# Editing a nanobody against an ASCH domain-containing protein

Our target is an ASCH domain-containing protein from the Terrabacteria group.

Target sequence: MFALNFYNELYGDALRKGRKSATIRLGDKSGKYQSGQLVWVTLGQRFGRRYKLFTAILDMVEVKPIRDLTPRDIQRENPEFRTKEEVITLLSRVYDRPISEDSLITIIYFSPVDEYGLDGI

Starting nanobody, numbered sequentially along the chain: QVKLQESGGGLVQPGESLTLSCAVSVRGRRIIGVGWYRQAPGKQREMVASIINRGIIHYLDSVKGRFTVSRDNTKNTVKLQMNSLKPEDTAIYYCNAITKDGNDLKMYWGQGTQVTVSS

Modelled complex:
Amino acid sequence: MFALNFYNELYGDALRKGRKSATIRLGDKSGKYQSGQLVWVTLGQRFGRRYKLFTAILDMVEVKPIRDLTPRDIQRENPEFRTKEEVITLLSRVYDRPISEDSLITIIYFSPVDEYGLDGI
Amino acid sequence: QVKLQESGGGLVQPGESLTLSCAVSVRGRRIIGVGWYRQAPGKQREMVASIINRGIIHYLDSVKGRFTVSRDNTKNTVKLQMNSLKPEDTAIYYCNAITKDGNDLKMYWGQGTQVTVSS
């Protein structure tokens, strides 16, 4: 099963509570992520300890320039964000490179799946 | 063993309604989520409506208020009521089921049914 990896430990609570239900990745990632995939949502270090938070289904994978992000896209990526400029700032820091409204991104929308049902086993 | 078969697609005029139905045949696995996805030519597949876990319902924003998803457990069917149809809703619609057997989580797709809303 593919993983949707997250590296900022501060995302953990927002991911678990569903307040973060999208992620923005730089470039065209539509070859790796496709609508209808089941993925593990993971949190941890890039080259260290990682753990599964939950399984999710990808609702939609959309490739577009940052200028086409909607307020809803931005809120689902990070509920504390309001503007494209905040997204640009985040991506510039994460990828250590200049980012503009023309930069191509992939936004991945996902919904958690409760694997265990009524408190599982 | 899981099989999904969509029906109810067709050609309609803008503003009309359609009901899609998905017959779900399942043995040896429990259904924990069902949904409808659509794909128009040249576009990426997108979730339209889903019922996940204990009845948590999600809709694509552009169909919210117009489409209603429901599940009839007595007949093992999933329905999508599509009201106020628009040309933008033209696509192949796919039924999807997320299933579980012990710790084995697996999902299945139907073959799709065409919905065409004339312009």

Every structure and every effect on binding here is a computer prediction, with nothing measured at the bench.

## Round 1: I32F and M107Q

We begin with the binder's I32, in CDR1, which rests against target V113, and its M107, in CDR3, which lies against target L38. They become phenylalanine and glutamine.

Predicted affinity is higher, and this design becomes our template, the running best on which edits are made. The binder settles a little differently, with F32 spanning target V113, D114 and E115. Q107 keeps the L38 contact and adds a hydrogen bond to the backbone of target G36. A broader ring and a polar tip could both help, but we cannot divide the credit.

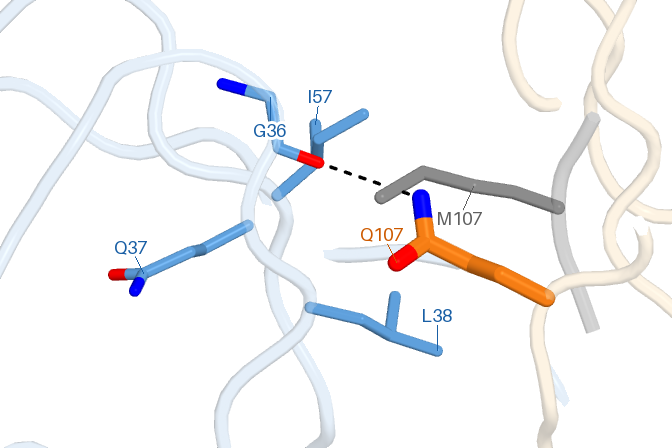
M107Q near target G36, L38 and I57, with the old side chain gray, the new one orange and target residues blue. Here and below, any dashes link polar atoms that lie close in one sampled model; the text follows the consensus of the predictions, so the two can differ.

## Round 2: N53Q, I98L and D104E

The binder's N53, in CDR2, hydrogen-bonds to the backbone of target P112 and D114. In CDR3, I98 touches target L38, and D104 grazes target W40.

These edits look conservative, yet predicted affinity is much lower. No reliable binding arrangement emerges, so we have no contacts to inspect. One possibility is that glutamine's extra carbon carries the amide past its backbone partners.

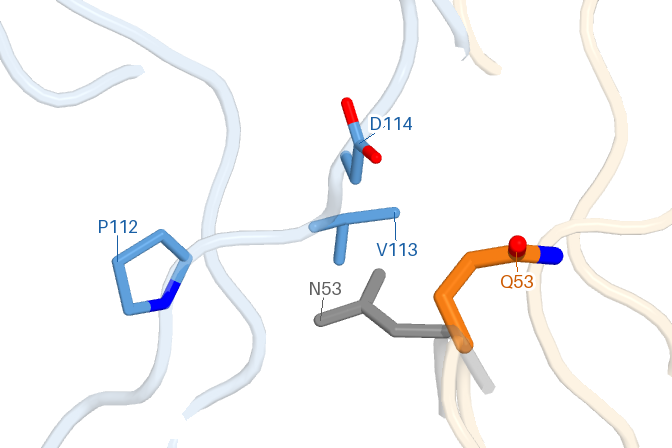
N53Q laid onto the template's pose, beside target P112, V113 and D114.

## Round 3: F32T, N53V and L105K

Now we change the binder's F32, which covers target V113 to E115, along with its hydrogen-bonding N53. The third edit replaces L105, in CDR3, which meets target T55, V113 and E115.

The result is a much lower predicted affinity, and the binder cannot be placed with confidence. Threonine offers less surface, valine has no side-chain hydrogen bonds, and lysine brings charge to a partly nonpolar patch. Any of these could be responsible.

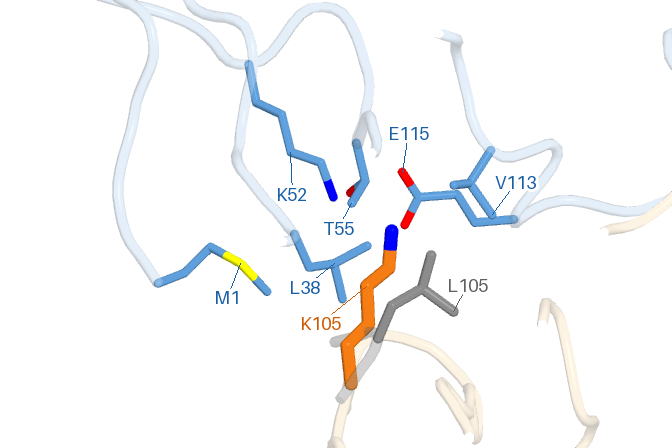
L105K laid onto the template's pose, near target L38, T55, V113 and E115.

## Round 4: R29L, G33Y and H58T

Neither R29 nor G33, both in the binder's CDR1, makes lasting contact with the target. H58, in CDR2, hydrogen-bonds to target D59 and S111.

Predicted affinity comes out higher, so all three edits enter the template. Y33 now lies against target I57, while L29 and T58 stay clear of the target. In the binder's framework, Y37 and R45 pick up contacts with target S35. Putting a ring beside an isoleucine, where glycine offered nothing, is a plausible gain, though it is not isolated here. In this combination, the histidine's hydrogen bonds are dispensable.

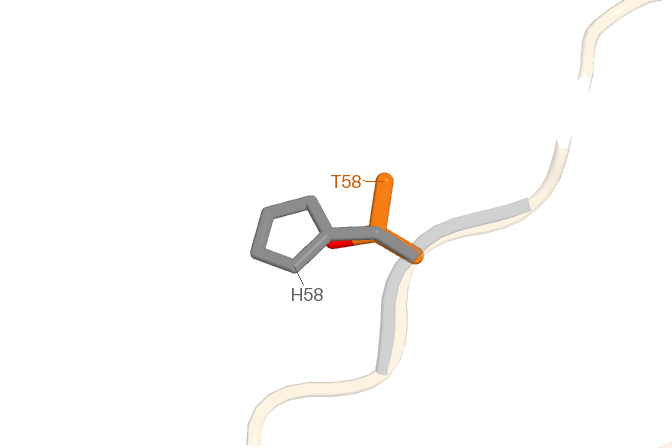
H58T with the old binder laid onto the new pose, and no target residue close enough to draw.

## Round 5: F32H, Y33F and R54Y

In our updated template, the binder's F32 runs along target V113, D114, E115 and G117, and Y33 meets I57. R54, in CDR2, touches target Y116 and G120 and shares a backbone hydrogen bond with G117.

Here predicted affinity is far lower. The binder moves, and although F33 keeps target I57, H32 covers only V113 and D114, with a hydrogen bond to the V113 backbone. Y54 disengages, and the binder's I31 and V34 release target L118. The likely cost is a looser hold on the target's C-terminal loop, the stretch from V113 onward.

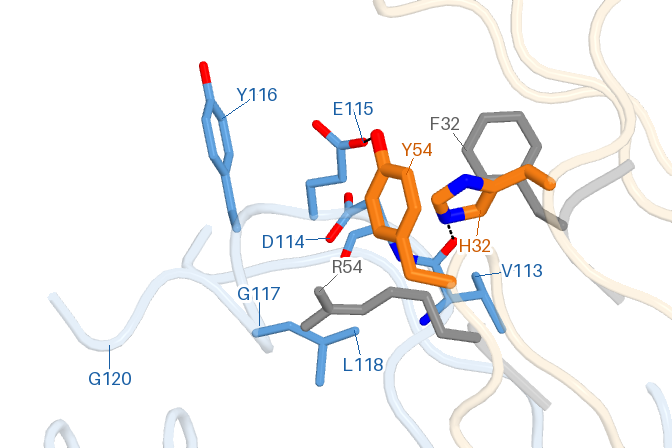
F32H and R54Y alongside the target loop from V113 to L118, and G120.

## Round 6: F32L, N53S and L105V

Next, three binder side chains get smaller. F32 lines that target loop, N53 hydrogen-bonds to the backbone of target P112, D114 and L118, and L105 sits against target T55 and V113.

This gives a lower predicted affinity. L32 still reaches target V113 and D114, but S53 and V105 only brush the surface, and the binder's I31 and V34 again lose target L118. The smaller side chains probably leave the interface less well filled.

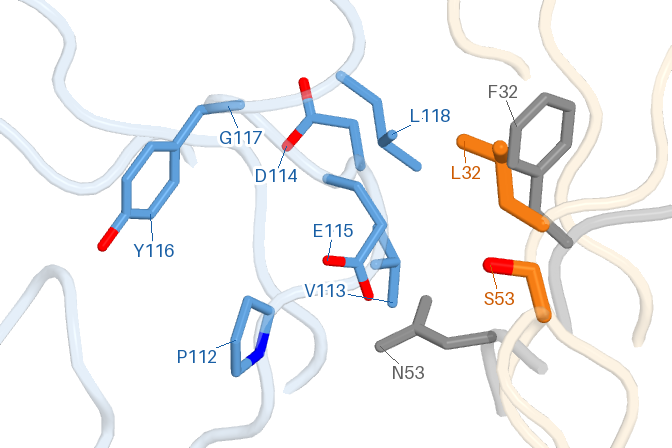
F32L and N53S beside target P112 through L118.

## Round 7: I52V and N53T

We turn to two neighbors in CDR2. The binder's I52 contacts target S111 and V113, and N53 supplies those backbone hydrogen bonds.

For this pair, predicted affinity is much lower. V52 touches target L118 instead, T53 merely skims target E115, and the binder's R54 loses target Y116. Both replacements branch close to the backbone and have a short reach, which may leave CDR2 poorly seated.

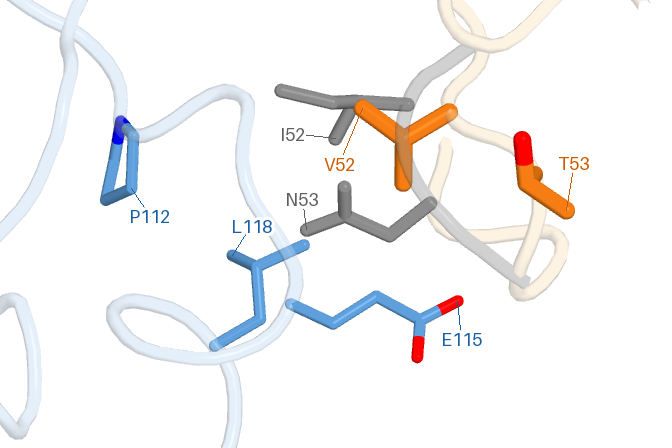
N53T and I52V near target P112, E115 and L118, with the old binder laid onto the new pose.

## Round 8: I31L and N53S

The binder's I31, in CDR1, lies against target L118 and shares a backbone hydrogen bond with it. We swap it for leucine, and put serine in place of N53 at target P112, D114 and L118.

Predicted affinity is essentially unchanged, and we keep the existing template. L31 preserves both interactions with target L118, while S53 hydrogen-bonds to target D114. So asparagine is not indispensable at 53, at least alongside L31, and serine alone may not explain round 6.

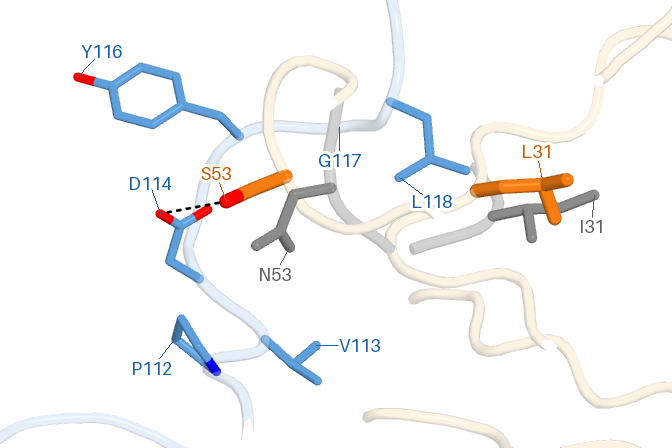
N53S and I31L near target P112, D114 and L118.

## Round 9: Y33M, V34H and I98Y

The binder's Y33 and I98 both lean on target I57, and V34, in CDR1, touches target L118.

With these edits, predicted affinity is far lower and no dependable complex appears. We remove a ring at one position and force rings into two aliphatic ones, so crowding or poor fit around these nonpolar target residues is a reasonable guess.

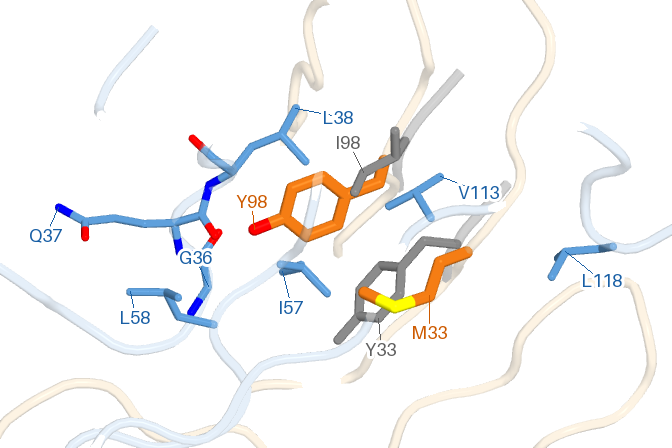
I98Y and Y33M laid onto the template's pose, near target L38, I57 and V113.

## Round 10: F32L, N53S and I98V

We revisit the binder's F32 and N53, both on the target's C-terminal loop, and this time also shorten I98, which touches target I57.

Predicted affinity is lower than the template's. In an altered pose, L32 keeps only target V113, S53 falls out of contact, and V98 meets target L38. The binder's I31 and V34 lose target L118. Since serine was tolerated in round 8, suspicion falls on F32L, the other edit shared with round 6.

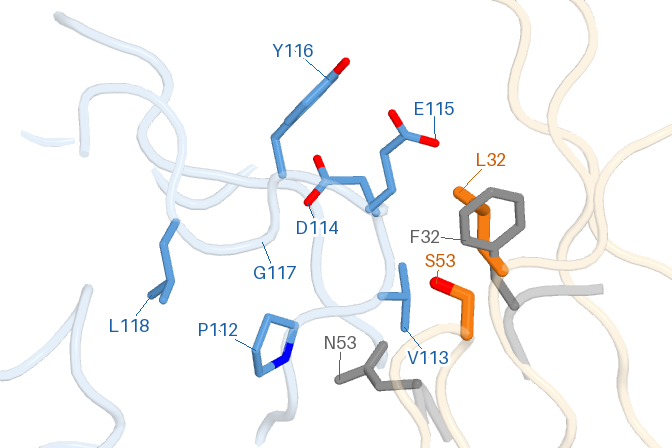
F32L and N53S with the target stretch from P112 to L118.

## Round 11: F32R and N96F

What about a positive charge in place of the binder's F32, beside acidic target D114 and E115? With it comes a ring at N96, in CDR3, which only grazes target I57.

The answer is a much lower predicted affinity. R32 does form a salt bridge, with target D119, and F96 rests on target I57. But the binder shifts, and the old ring's contacts disappear along with the hold of I31 and V34 on target L118. An exposed salt bridge seems a poor exchange for that close fit.

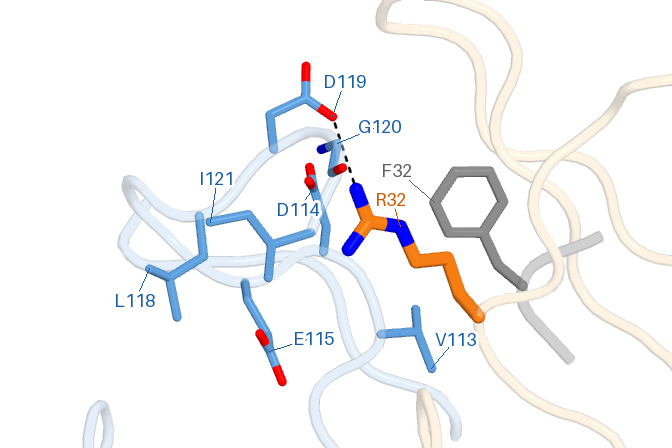
F32R near target V113, D114, E115 and D119.

## Round 12: Y33G, R54N and Q107E

The binder's Y33, beside target I57, returns to glycine. We also replace R54, at target Y116, G117 and G120, and Q107, which hydrogen-bonds to the backbone of target G36.

Predicted affinity ends up far lower, with the binder's placement unresolved. Two long side chains are cut back, and glutamate cannot donate a side-chain hydrogen bond as glutamine can. We cannot tell which matters most.

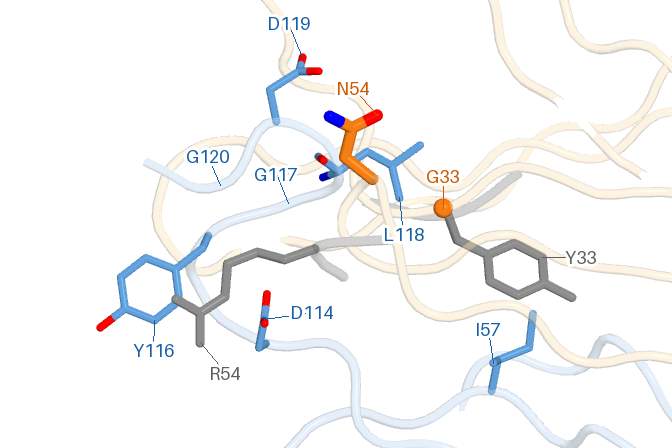
R54N and Y33G laid onto the template's pose, near target I57, Y116, G117 and G120.

## Round 13: F32Y and Y33R

This round adds a hydroxyl to the binder's F32, on the target loop, and replaces the Y33 ring, on target I57, with arginine.

Much lower predicted affinity follows. Yet Y32 covers target D114 to G117 and hydrogen-bonds to the E115 backbone, while R33 keeps target I57, forms a salt bridge with D59 and hydrogen-bonds to S111. Position 32 does lose target V113, and the binder's Y37 leaves target S35 and G36. Stripping water from the new polar groups may be costly, but the contacts do not readily explain so large a drop.

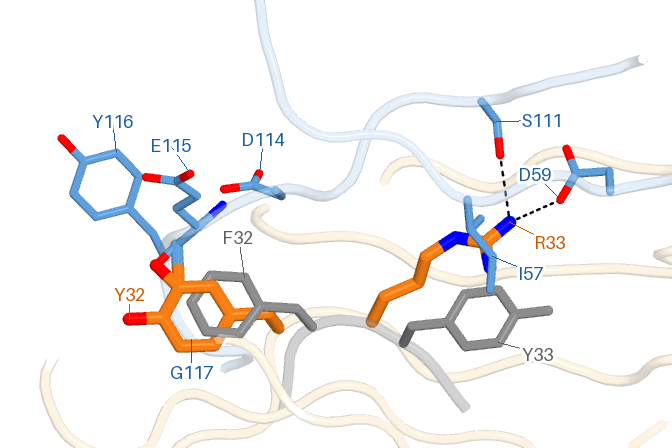
F32Y and Y33R near target I57, D59, S111 and D114 to G117.

## Round 14: F32W, I52R and L105I

All three binder residues here touch target V113. F32 also follows the loop beyond it, I52 meets target S111, and L105 meets target T55.

The variant has a lower predicted affinity. I105 keeps the leucine's partners, and R52 hydrogen-bonds to target S111 but gives up V113. W32, despite its size, touches only target V113, and the binder's I31 and V34 lose target L118. Shape probably matters more than bulk at position 32.

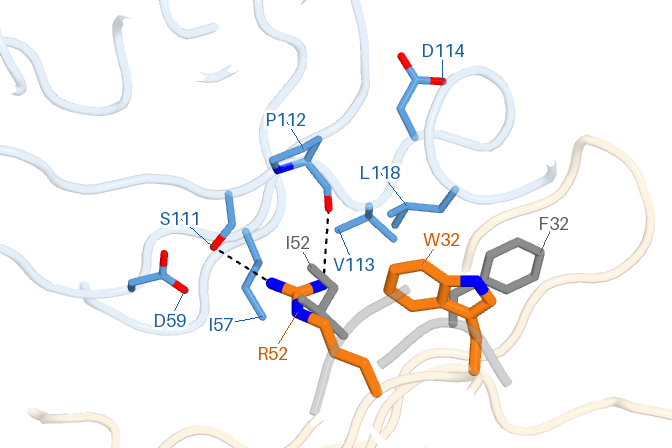
F32W and I52R near target S111, V113 and D114.

## Round 15: R30F, Y33R and Q107R

The binder's R30, in CDR1, hydrogen-bonds to the backbone of target E115. Y33 touches target I57, and Q107 engages target G36 and L38.

Predicted affinity is much lower, and no credible pose is found. Phenylalanine lacks the arginine's hydrogen-bond donors, and the new arginines bring charge next to nonpolar target I57 and L38. Both designs with R33 fare poorly, although neither tests it alone.

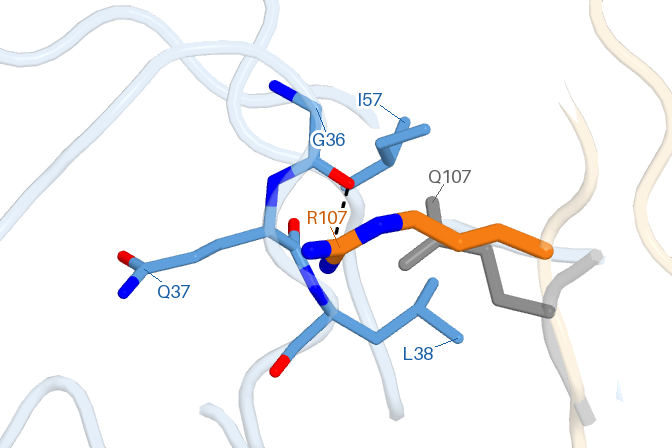
Q107R near target G36, Q37, L38 and I57.

## Round 16: F32L, I52T and L105P

We return to the binder's three residues around target V113: F32 along the loop, I52 by target S111, and L105 by target T55.

Predicted affinity is lower for this combination. The binder repositions, leaving L32 in glancing contact, T52 out of reach and P105 on target T55 alone. Its I31 and V34 lose target L118, as in every design carrying L32. Thinner cover over target V113 is another likely cost.

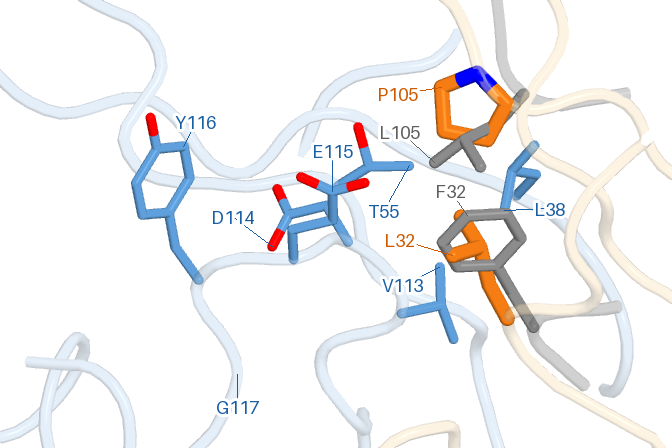
F32L and L105P near target T55 and V113 to G117.

## Round 17: R30L, I31Y and R54L

These binder positions all face the target's C-terminal loop, with R30 at E115, I31 at L118, and R54 at Y116, G117 and G120.

We get a far lower predicted affinity. The binder sits differently, and none of the new residues stays in contact. Even the unedited F32 loses target E115 and G117, which suggests that these loop contacts support one another. Removing two arginines may also weaken attraction to this acidic stretch.

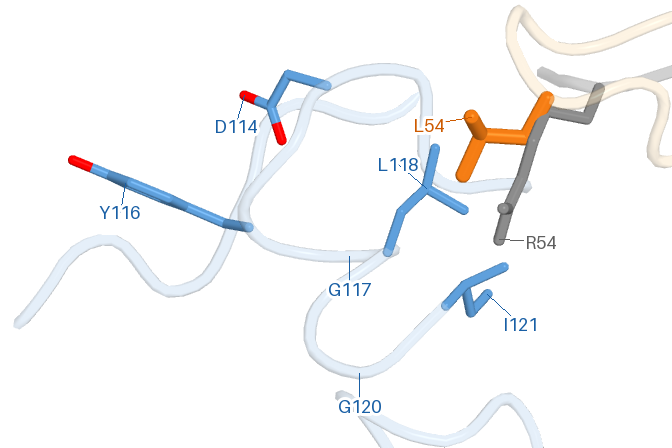
R54L near target Y116, G117, L118 and G120.

## Round 18: R30I and I51Y

Here we replace the binder's R30, with its hydrogen bond to target E115, and I51, in CDR2, which lightly touches target L118.

Predicted affinity is much lower. Neither new residue holds on to the target, and as the binder moves, its I31 loses target L118 and its F32 loses target G117. The missing arginine fits the pattern of rounds 15 and 17, though a bulky tyrosine could also disturb CDR2.

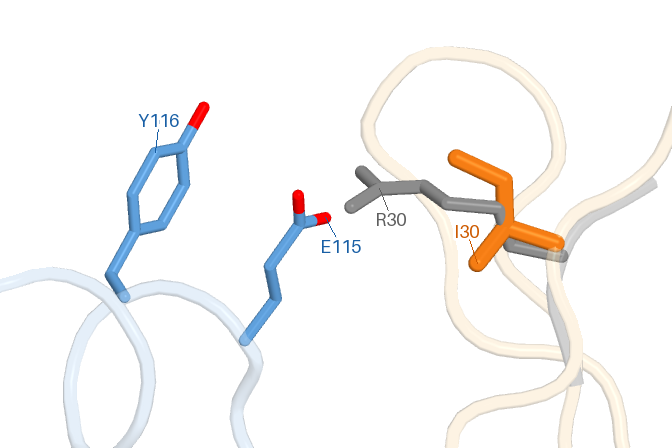
R30I beside target E115 and Y116.

## Round 19: I31L, F32D and N53E

The binder's I31, at target L118, becomes leucine. F32 and N53, which both touch target D114, become acidic.

This design's predicted affinity is far lower, and it has no trustworthy pose. Since L31 was tolerated in round 8, the acids are the likelier cause. They would face a loop that already carries negative charge at target D114, E115 and D119.

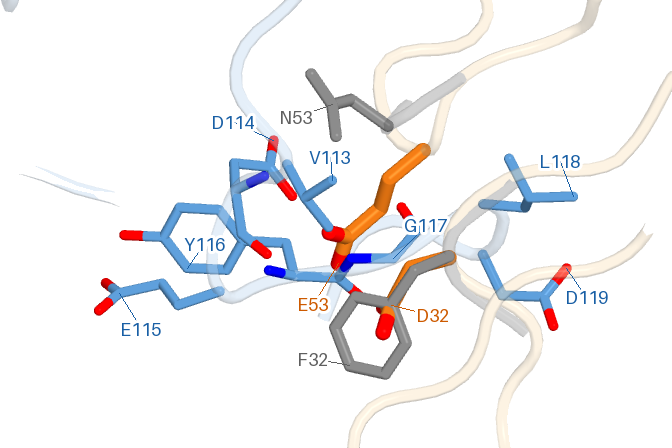
F32D and N53E laid onto the template's pose, near target D114, E115 and D119.

## What the target asks of a binder

The best design overall is the template from round 4, carrying R29L, I32F, G33Y, H58T and M107Q. Its predicted affinity is much higher than the starting nanobody's, and its modelled interface is moderately confident.

Final sequence: QVKLQESGGGLVQPGESLTLSCAVSVRGLRIFYVGWYRQAPGKQREMVASIINRGIITYLDSVKGRFTVSRDNTKNTVKLQMNSLKPEDTAIYYCNAITKDGNDLKQYWGQGTQVTVSS

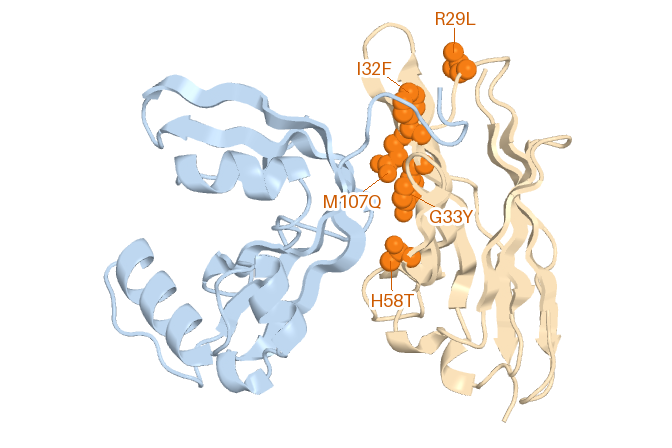
The whole final complex, with the target pale blue, the binder pale orange and the side chains that differ from the start as orange spheres.

Above all, the predictions favor a close hold on the target's C-terminal loop. On the binder, that means phenylalanine at 32 across target V113 to G117, and aliphatic side chains at 31 and 34 against target L118. They also favor arginine at 30 and 54, and a small hydrogen-bonding residue at 53, either asparagine or, alongside L31, serine.

On the neighboring strands, the favored binder sets Y33 and I98 against target I57, and nonpolar I52 and L105 around target V113. Its Q107 touches target L38 while hydrogen-bonding to the G36 backbone. The framework adds Y37, R45 and W109 at target S35 and G36, plus salt bridges from D61 to target R72 and from R71 to target D119, though no edit tests these.

The predictions argue against acids facing the acidic loop, against shrinking the side chains around target V113, and against trading nonpolar fit for new salt bridges. Because edits always come in groups, each single-position preference remains an inference. The most frequent warning sign is losing target L118, which accompanies lower predicted affinity again and again.